Target, a BAH domain-containing protein from Mesangiospermae: MAKTKPGRKDLDSYTIKGTNKVVRPGDCVLMRPSDTDKPPYVALVEKIEADHRNSVKVRVRWYYRPEESIGGRRQFHGAKELFLSDHYDVQSAHTIEGKCTVHSFKNYSKLENVGAEDYFCRFEYKASTGGFTPDRVAVYCKCEMPYNPDDLMVQCEGCKDW

Starting nanobody, numbered sequentially along its chain: ELQLVESGGGLVQAGGSLTVSCAASGRISSFFSMGWSRQAPGKERELVAVIYGGGYTSYADTVKGRFTISRDNAKNTLYLQMNSLKPEDTAMYYCAAAKSKGRYYDYWGQGTQVTVSG

Backbone model:
């Protein structure tokens, strides 16, 4: 009883309006609020809830695009790279426009064809500070690219940070 | 409640320059992003310039190289410098802001009209 929030009900899934695509906790989604001029945001769905008016909300953990981060886009950032942030939020489910896949860098590198809904993530991002985890794995900054052993034998001068 | 007020619009000849400004009623230094959108009669609204909290800027291809977005955090003011103006730049120009990610532009100004005659 004490764990139940008044007027809220946990849902197992949400069907994206106008489609047969089903979103469940753990899925990654593309979200577009009313402004259609920007690329959609990418989020990890943590929880799906209905309020007392049966309005569906999602509790999400935001992915950040490199250009959205404090440090900005760097040369080693891939076009489809995202950072999984510590920024949680609650959004209306009707802003979800589709599902996407956020791969590990290893799995992303194995894709024969990168689709419009394929992304990858290799860093967690602290939105309040601009810090990254792992910072120790920064020795792999360029090493996260497709294998080139000759290129990777050179010091990662910009990523020598523990 | 945050308010955004645009100014500096007007009539200008093709090839000319104009700066529009957006005064905010609150601190803009902590915003996730701010930007300029424009809407010409009969057309959809177009995002022309964005500035993120870290200073990164982005422009629509139609204005790249001609328009410059900037901000003055001490004055809580956003600017759009428009150079080499063309008749197709004629539009109502809107200032917009997002305080945090997850809030696509949730604050909008009333707009300032820019008319380019040519």
């Amino acid at each position: 009883m004490a764990k139940t929030k008044p007027g809220r009900k946990d849902l197992d899934s949400y069907t994206i309006k106008g489609t047969n695509k089903v979103v469940r906790p753990g899925d990654c989604v593309l979200m577009r609020p009313s402004d259609t001029d920007k690329p959609p945001y990418v989020a990890l769905v943590e929880k799906i809830e209905a309020d007392h008016r049966n309005s569906v909300k999602v509790r999400v953990r935001w992915y950040y695009r490199p250009e959205e981060s404090i440090g900005g886009r760097r040369q080693f950032h891939g076009a489809k790279e995202l950072f999984l942030s510590d920024h949680y939020d609650v959004q209306s489910a009707h802003t979800i426009e589709g599902k996407c896949t956020v791969h590990s860098f290893k799995n992303y590198s194995k894709l024969e064809n990168v689709g419009a809904e394929d992304y990858f993530c290799r860093f967690e991002y602290k939105a309040s500070t601009g810090g990254f985890t792992p910072d120790r794995v920064a020795v792999y900054c360029k090493c996260e690219m497709p294998y080139n052993p000759d290129d990777l034998m050179v010091q990662c001068e910009g990523c020598k940070d523990w | 409640e945050l308010q955004l007020v645009e100014s500096g619009g007007g009539l200008v000849q093709a090839g000319g320059s104009l700066t529009v400004s957006c005064a905010a009623s609150g601190r803009i230094s902590s915003f996730f992003s701010m930007g300029w959108s424009r809407q010409a009669p009969g057309k959809e609204r177009e995002l022309v310039a964005v500035i993120y909290g870290g200073g990164y800027t982005s422009y629509a291809d139609t204005v790249k190289g001609r328009f410059t977005i900037s901000r003055d955090n001490a004055k809580n003011t956003l600017y759009l410098q428009m150079n080499s103006l063309k008749p197709e730049d004629t539009a109502m120009y809107y200032c917009a802001a997002a305080k945090s990610k997850g809030r696509y532009y949730d604050y909008w100004g009333q707009g300032t009209q820019v008319t380019v005659s040519g």

All structures and outcomes here are computed predictions, and none has been confirmed by experiment.

## Round 1

What happens when the binder's CDR3 loop takes three substitutions: glycine 102 to serine, tyrosine 104 to serine and tyrosine 105 to arginine?

Prediction: Binding is improved, and all three are carried forward. Arg105 forms a salt bridge with target Asp35, which the tyrosine only grazed. The backbone hydrogen bond at 102 moves from target Gln91 to Tyr41, and position 104 loses its packing against target Pro33. The new charge pair may help, but this round cannot separate the three effects.

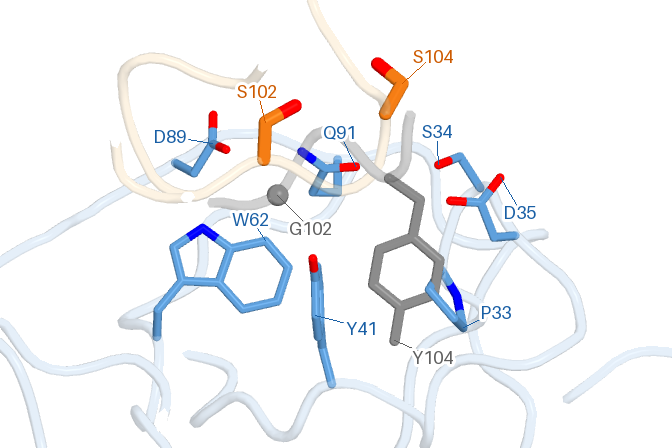
Glycine 102 and tyrosine 104 to serine near target Pro33, Tyr41 and Gln91, with old side chains gray, new ones orange and target residues blue. Each close-up shows one of several predicted models, with close polar atoms joined by dashes; the text counts only contacts that most of the models share.

## Round 2

What does changing binder lysine 101 to proline do?

Prediction: Binding is greatly reduced. Lys101 lies against target Tyr41, Trp62 and Tyr64, hydrogen-bonds to the Tyr63 backbone and pairs with Glu68. Proline lacks both the reach and the charge, which probably explains why no reliable complex is modelled.

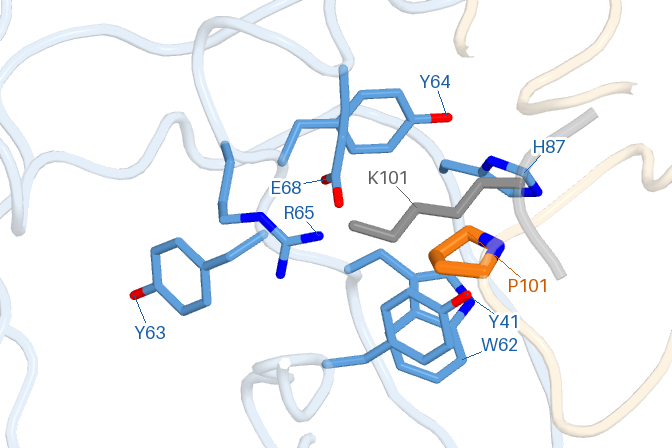
Lysine 101 to proline, with target Tyr41, Trp62, Tyr64 and Glu68.

## Round 3

What if the binder combines tyrosine 52 to phenylalanine, lysine 101 to proline and arginine 103 to alanine?

Prediction: The trio is expected to weaken binding, and its placement is uncertain. Besides Lys101, it removes Arg103, which hydrogen-bonds to the backbone of target Arg32, and the hydroxyl of Tyr52, a CDR2 residue resting on target Glu68.

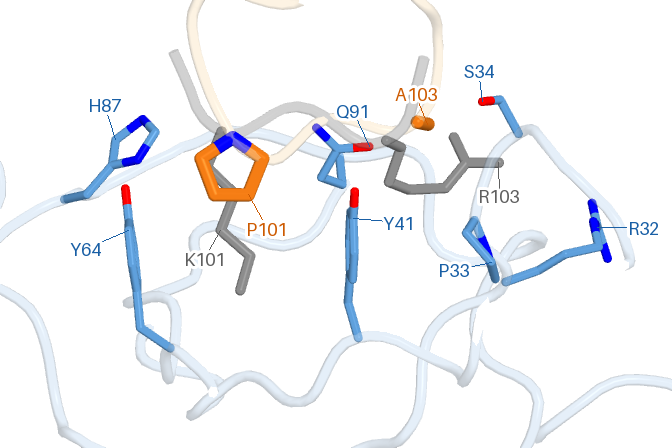
Lysine 101 to proline and arginine 103 to alanine, overlaid on the earlier pose near target Arg32 and Tyr41.

## Round 4

How does the binder fare with phenylalanine 32 to glutamate, tyrosine 52 to arginine and arginine 103 to serine?

Prediction: Binding falls sharply, with no dependable pose. Binder Phe32 in CDR1 and Tyr52 both rest against target Glu68. A glutamate at 32 might repel that acid, though its effect is not isolated.

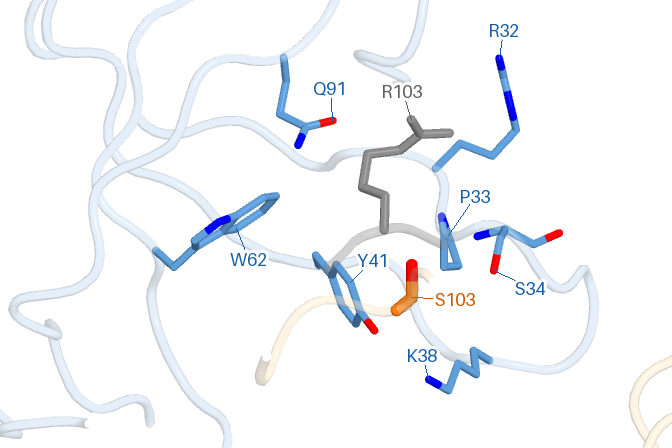
Arginine 103 to serine, overlaid on the earlier pose near target Arg32, Pro33 and Ser34.

## Round 5

What follows from valine 50 to alanine in the binder's CDR2?

Prediction: Binding is essentially unchanged, and valine stays. Neither side chain makes lasting contact with the target, so trimming this one seems to matter little.

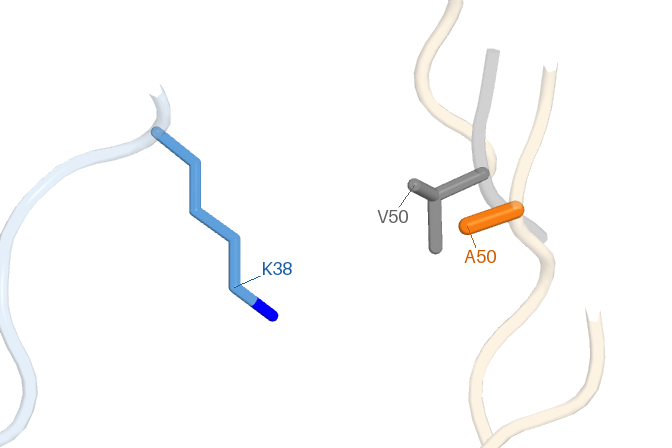
Valine 50 to alanine, with target Lys38.

## Round 6

What comes of returning binder arginine 105 to tyrosine?

Prediction: The reversal is expected to weaken binding greatly. Neutral tyrosine cannot keep the salt bridge to target Asp35, and no convincing complex emerges. This suggests that the positive charge matters in the loop as it now stands.

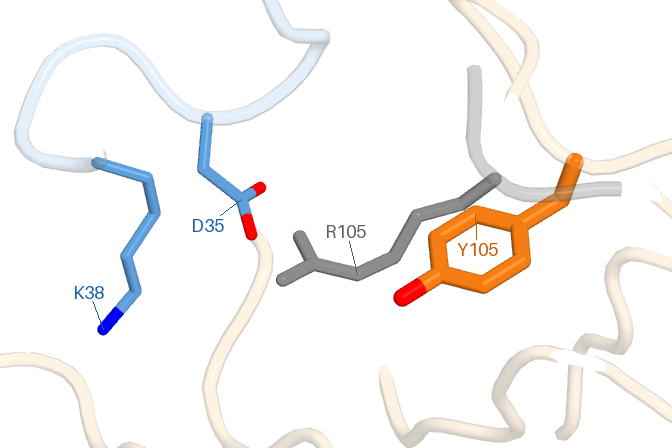
Arginine 105 to tyrosine, with target Asp35 and Lys38.

## Round 7

How about serine 33 to glycine, tyrosine 52 to phenylalanine and arginine 105 to tyrosine in the binder?

Prediction: Binding is much reduced, and the pose is unreliable. Binder Ser33 only brushes target Lys38. Losing the bridge to target Asp35 could account for the drop, leaving the other substitutions hard to judge.

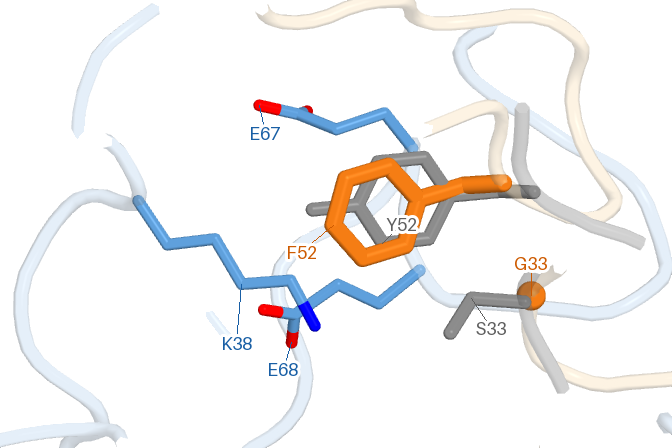
Tyrosine 52 to phenylalanine and serine 33 to glycine, with target Lys38, Glu67 and Glu68.

## Round 8

What is the effect of changing binder tyrosine 52 to methionine, lysine 101 to glutamate and arginine 105 to asparagine?

Prediction: A large loss of binding follows, without a trustworthy structure. The partners of target Glu68 and Asp35 both lose their positive charge, and glutamate at 101 would probably repel Glu68.

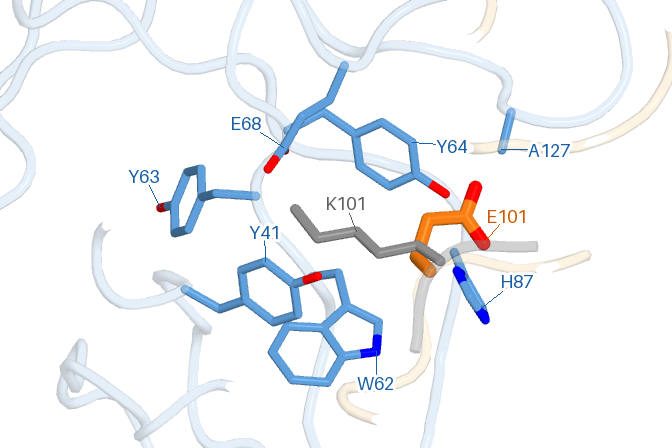
Lysine 101 to glutamate, overlaid on the earlier pose near target Trp62, Tyr64 and Glu68.

## Round 9

What does serine 33 to tryptophan do in the binder's CDR1?

Prediction: It is expected to strengthen binding, giving the best design so far. Where serine hardly reached target Lys38, the broad ring lies against both Thr36 and Lys38, plausibly covering their nonpolar portions. Elsewhere, binder Leu47 meets target Lys38, and binder Asp106 hydrogen-bonds to target Ser34, though it also nears the like-charged Asp35.

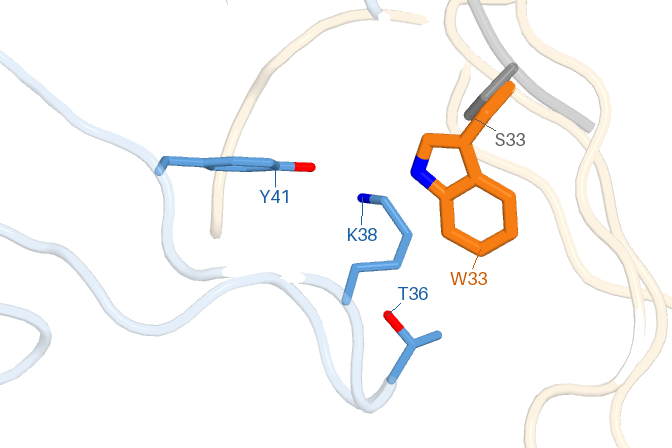
Serine 33 to tryptophan, with target Thr36, Lys38 and Tyr41.

## Round 10

How does this binder respond to tyrosine 52 to phenylalanine with lysine 101 to aspartate?

Prediction: Binding drops steeply, and the complex cannot be placed with confidence. Phenylalanine keeps the ring that meets target Glu67 and Glu68. The likelier cause is aspartate, which is short and carries the same charge as Glu68.

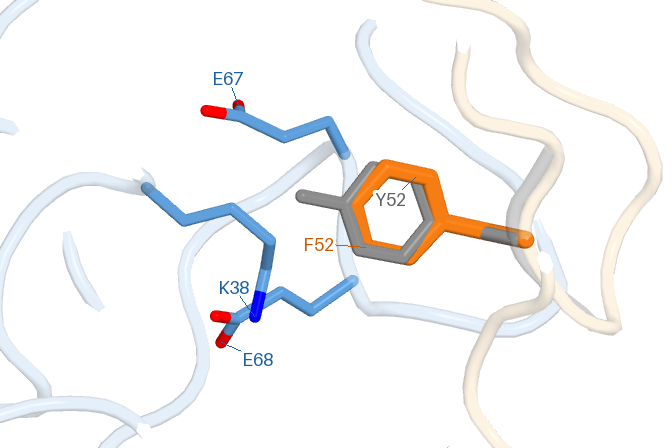
Tyrosine 52 to phenylalanine, overlaid on the earlier pose near target Lys38, Glu67 and Glu68.

## Round 11

What if the binder changes serine 102 to glycine and arginine 103 to serine?

Prediction: Binding is greatly improved, and both substitutions join the best design so far. Gly102 regains its backbone hydrogen bond to target Gln91, while Ser103 gives up arginine's contacts with target Thr95 and the Pro33 backbone. New salt bridges link binder Arg45 to target Asp37 and binder Asp106 to target Lys38, although some packing is lost, including binder Phe32 against target Tyr64. The smaller residues may let the binder settle differently, but neither can be credited alone.

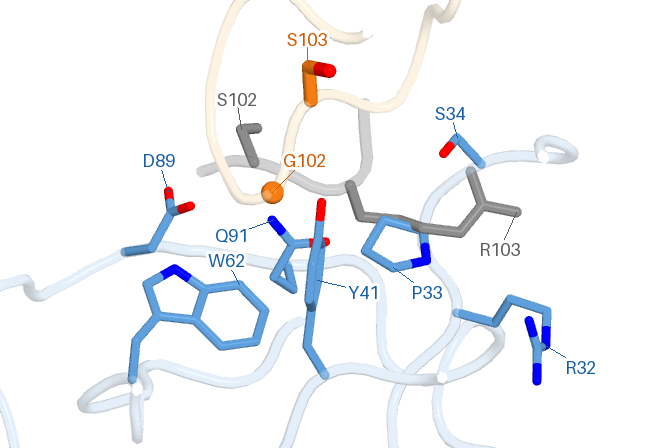
Serine 102 to glycine and arginine 103 to serine, with target Pro33, Ser34 and Gln91.

## Round 12

Where do lysine 101 to isoleucine and aspartate 106 to serine leave the binder?

Prediction: Binding is far weaker, with no credible pose. Isoleucine is hydrophobic but cannot pair with target Glu68. Binder Asp106 hydrogen-bonds to target Ser34 and Thr36 and bridges to Lys38, a network that short, neutral serine is unlikely to preserve.

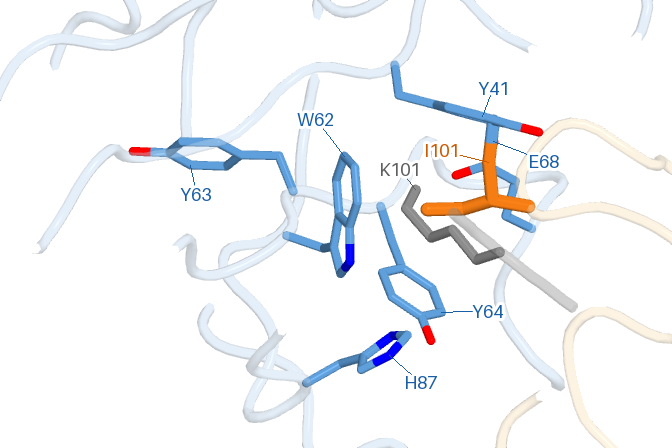
Lysine 101 to isoleucine, with target Tyr41, Trp62, Tyr64 and Glu68.

## Round 13

In the current binder, what do tyrosine 52 to phenylalanine and lysine 101 to proline bring?

Prediction: They are expected to weaken binding severely, leaving the pose in doubt. As in round 2, proline removes the side chain linking the target's aromatic cluster to Glu68, and the intervening gains apparently cannot compensate.

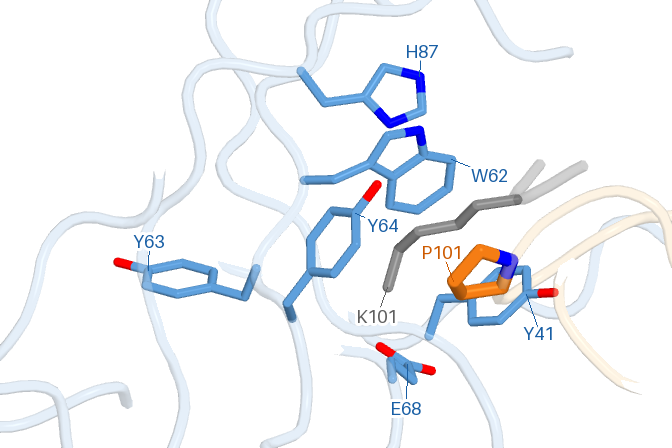
Lysine 101 to proline, overlaid on the earlier pose near target Tyr41, Trp62 and Glu68.

## Round 14

What happens on changing binder glycine 102 to glutamine?

Prediction: Binding is heavily reduced. The backbone hydrogen bond to target Gln91 disappears, and glutamine only skims target Tyr41, Trp62, Asp89 and Gln91. Binder Ser37 and Arg45 also lose their bonds to target Asp37, despite new contacts forming at target Lys38. The longer side chain may shift the whole binder.

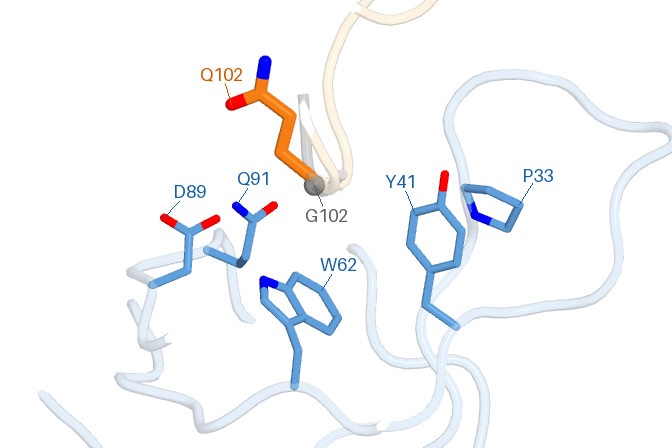
Glycine 102 to glutamine, with target Tyr41, Trp62, Asp89 and Gln91.

## Round 15

How do tyrosine 56 to asparagine, serine 103 to leucine and aspartate 106 to arginine affect the binder?

Prediction: Binding declines greatly, and no reliable arrangement is found. The CDR2 ring at 56, which lies against target Glu67, Gly72 and Arg73, is gone. Arginine at 106 would also face target Lys38 with a like charge. Either could contribute, as could the added bulk at 103.

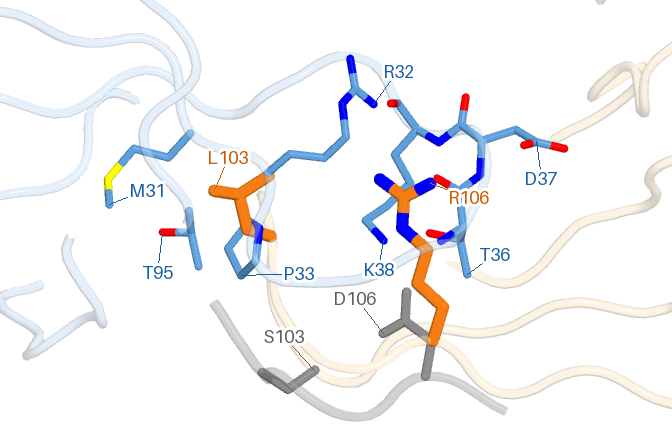
Aspartate 106 to arginine and serine 103 to leucine, overlaid on the earlier pose near target Pro33, Thr36 and Lys38.

## Round 16

What about lysine 101 to proline alongside glycine 102 to proline in the binder?

Prediction: Binding is much weaker, with an uncertain pose. Beyond the loss of the lysine, adjacent prolines restrict the backbone and may prevent position 102 from bonding to target Gln91.

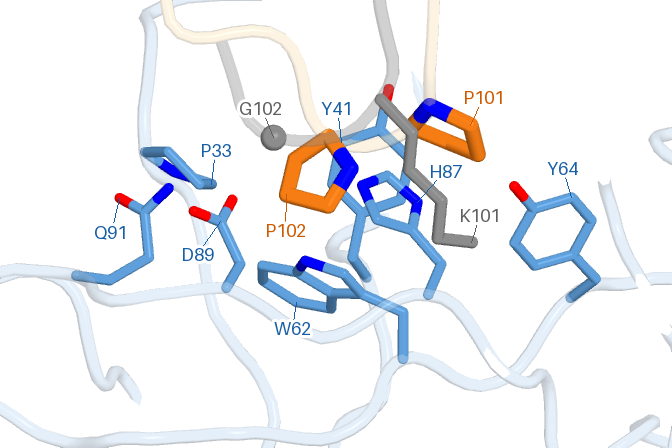
Lysine 101 and glycine 102 to proline, with target Tyr41, Trp62 and Gln91.

## Round 17

What results from changing binder phenylalanine 32 to methionine, tyrosine 52 to asparagine and lysine 101 to phenylalanine?

Prediction: Together they are expected to weaken binding greatly, and no dependable complex forms. Both rings resting on target Glu68 are removed. Phenylalanine at 101 might suit the target's aromatic cluster, but it cannot supply lysine's salt bridge or side-chain hydrogen bond.

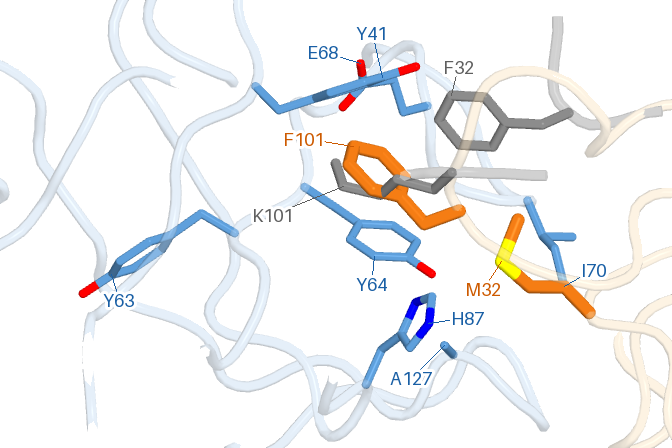
Lysine 101 to phenylalanine and phenylalanine 32 to methionine, with target Tyr41, Tyr64 and Glu68.

## What the predictions favor

The best design overall comes from round 11, with a confidently modelled interface and much stronger predicted binding than the start. It carries Trp33, Ser103, Ser104 and Arg105, with glycine restored at 102.

Final design: ELQLVESGGGLVQAGGSLTVSCAASGRISSFFWMGWSRQAPGKERELVAVIYGGGYTSYADTVKGRFTISRDNAKNTLYLQMNSLKPEDTAMYYCAAAKSKGSSRDYWGQGTQVTVSG

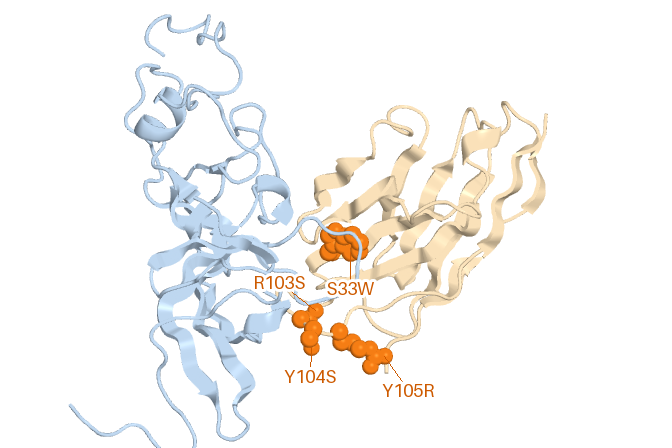
The final complex, with the target pale blue, the binder pale orange and side chains that differ from the start as orange spheres.

The predictions favor lysine at binder position 101, where a long chain meets target Tyr41, Trp62 and Tyr64 and a positive tip reaches Glu68. Every variant lacking it fares worse, although only proline is tested alone. Small residues are favored next to it, with Gly102 and Ser103 the best pair tried.

Along the target loop from Ser34 to Lys38, the favored binder offers a large ring at 33 and complementary charges: Arg45 for target Asp37 and Asp106 for target Lys38. Arginine is preferred to tyrosine at 105 where tested, though its bridge to target Asp35 is not among the final contacts. The binder's rings at 32, 52 and 56 cover the region around target Glu67 and Glu68, but their individual importance is untested.

The changes to avoid, by these predictions, are proline at 101, a long side chain such as glutamine at 102, and combinations that remove or reverse the charges at 101, 105 or 106.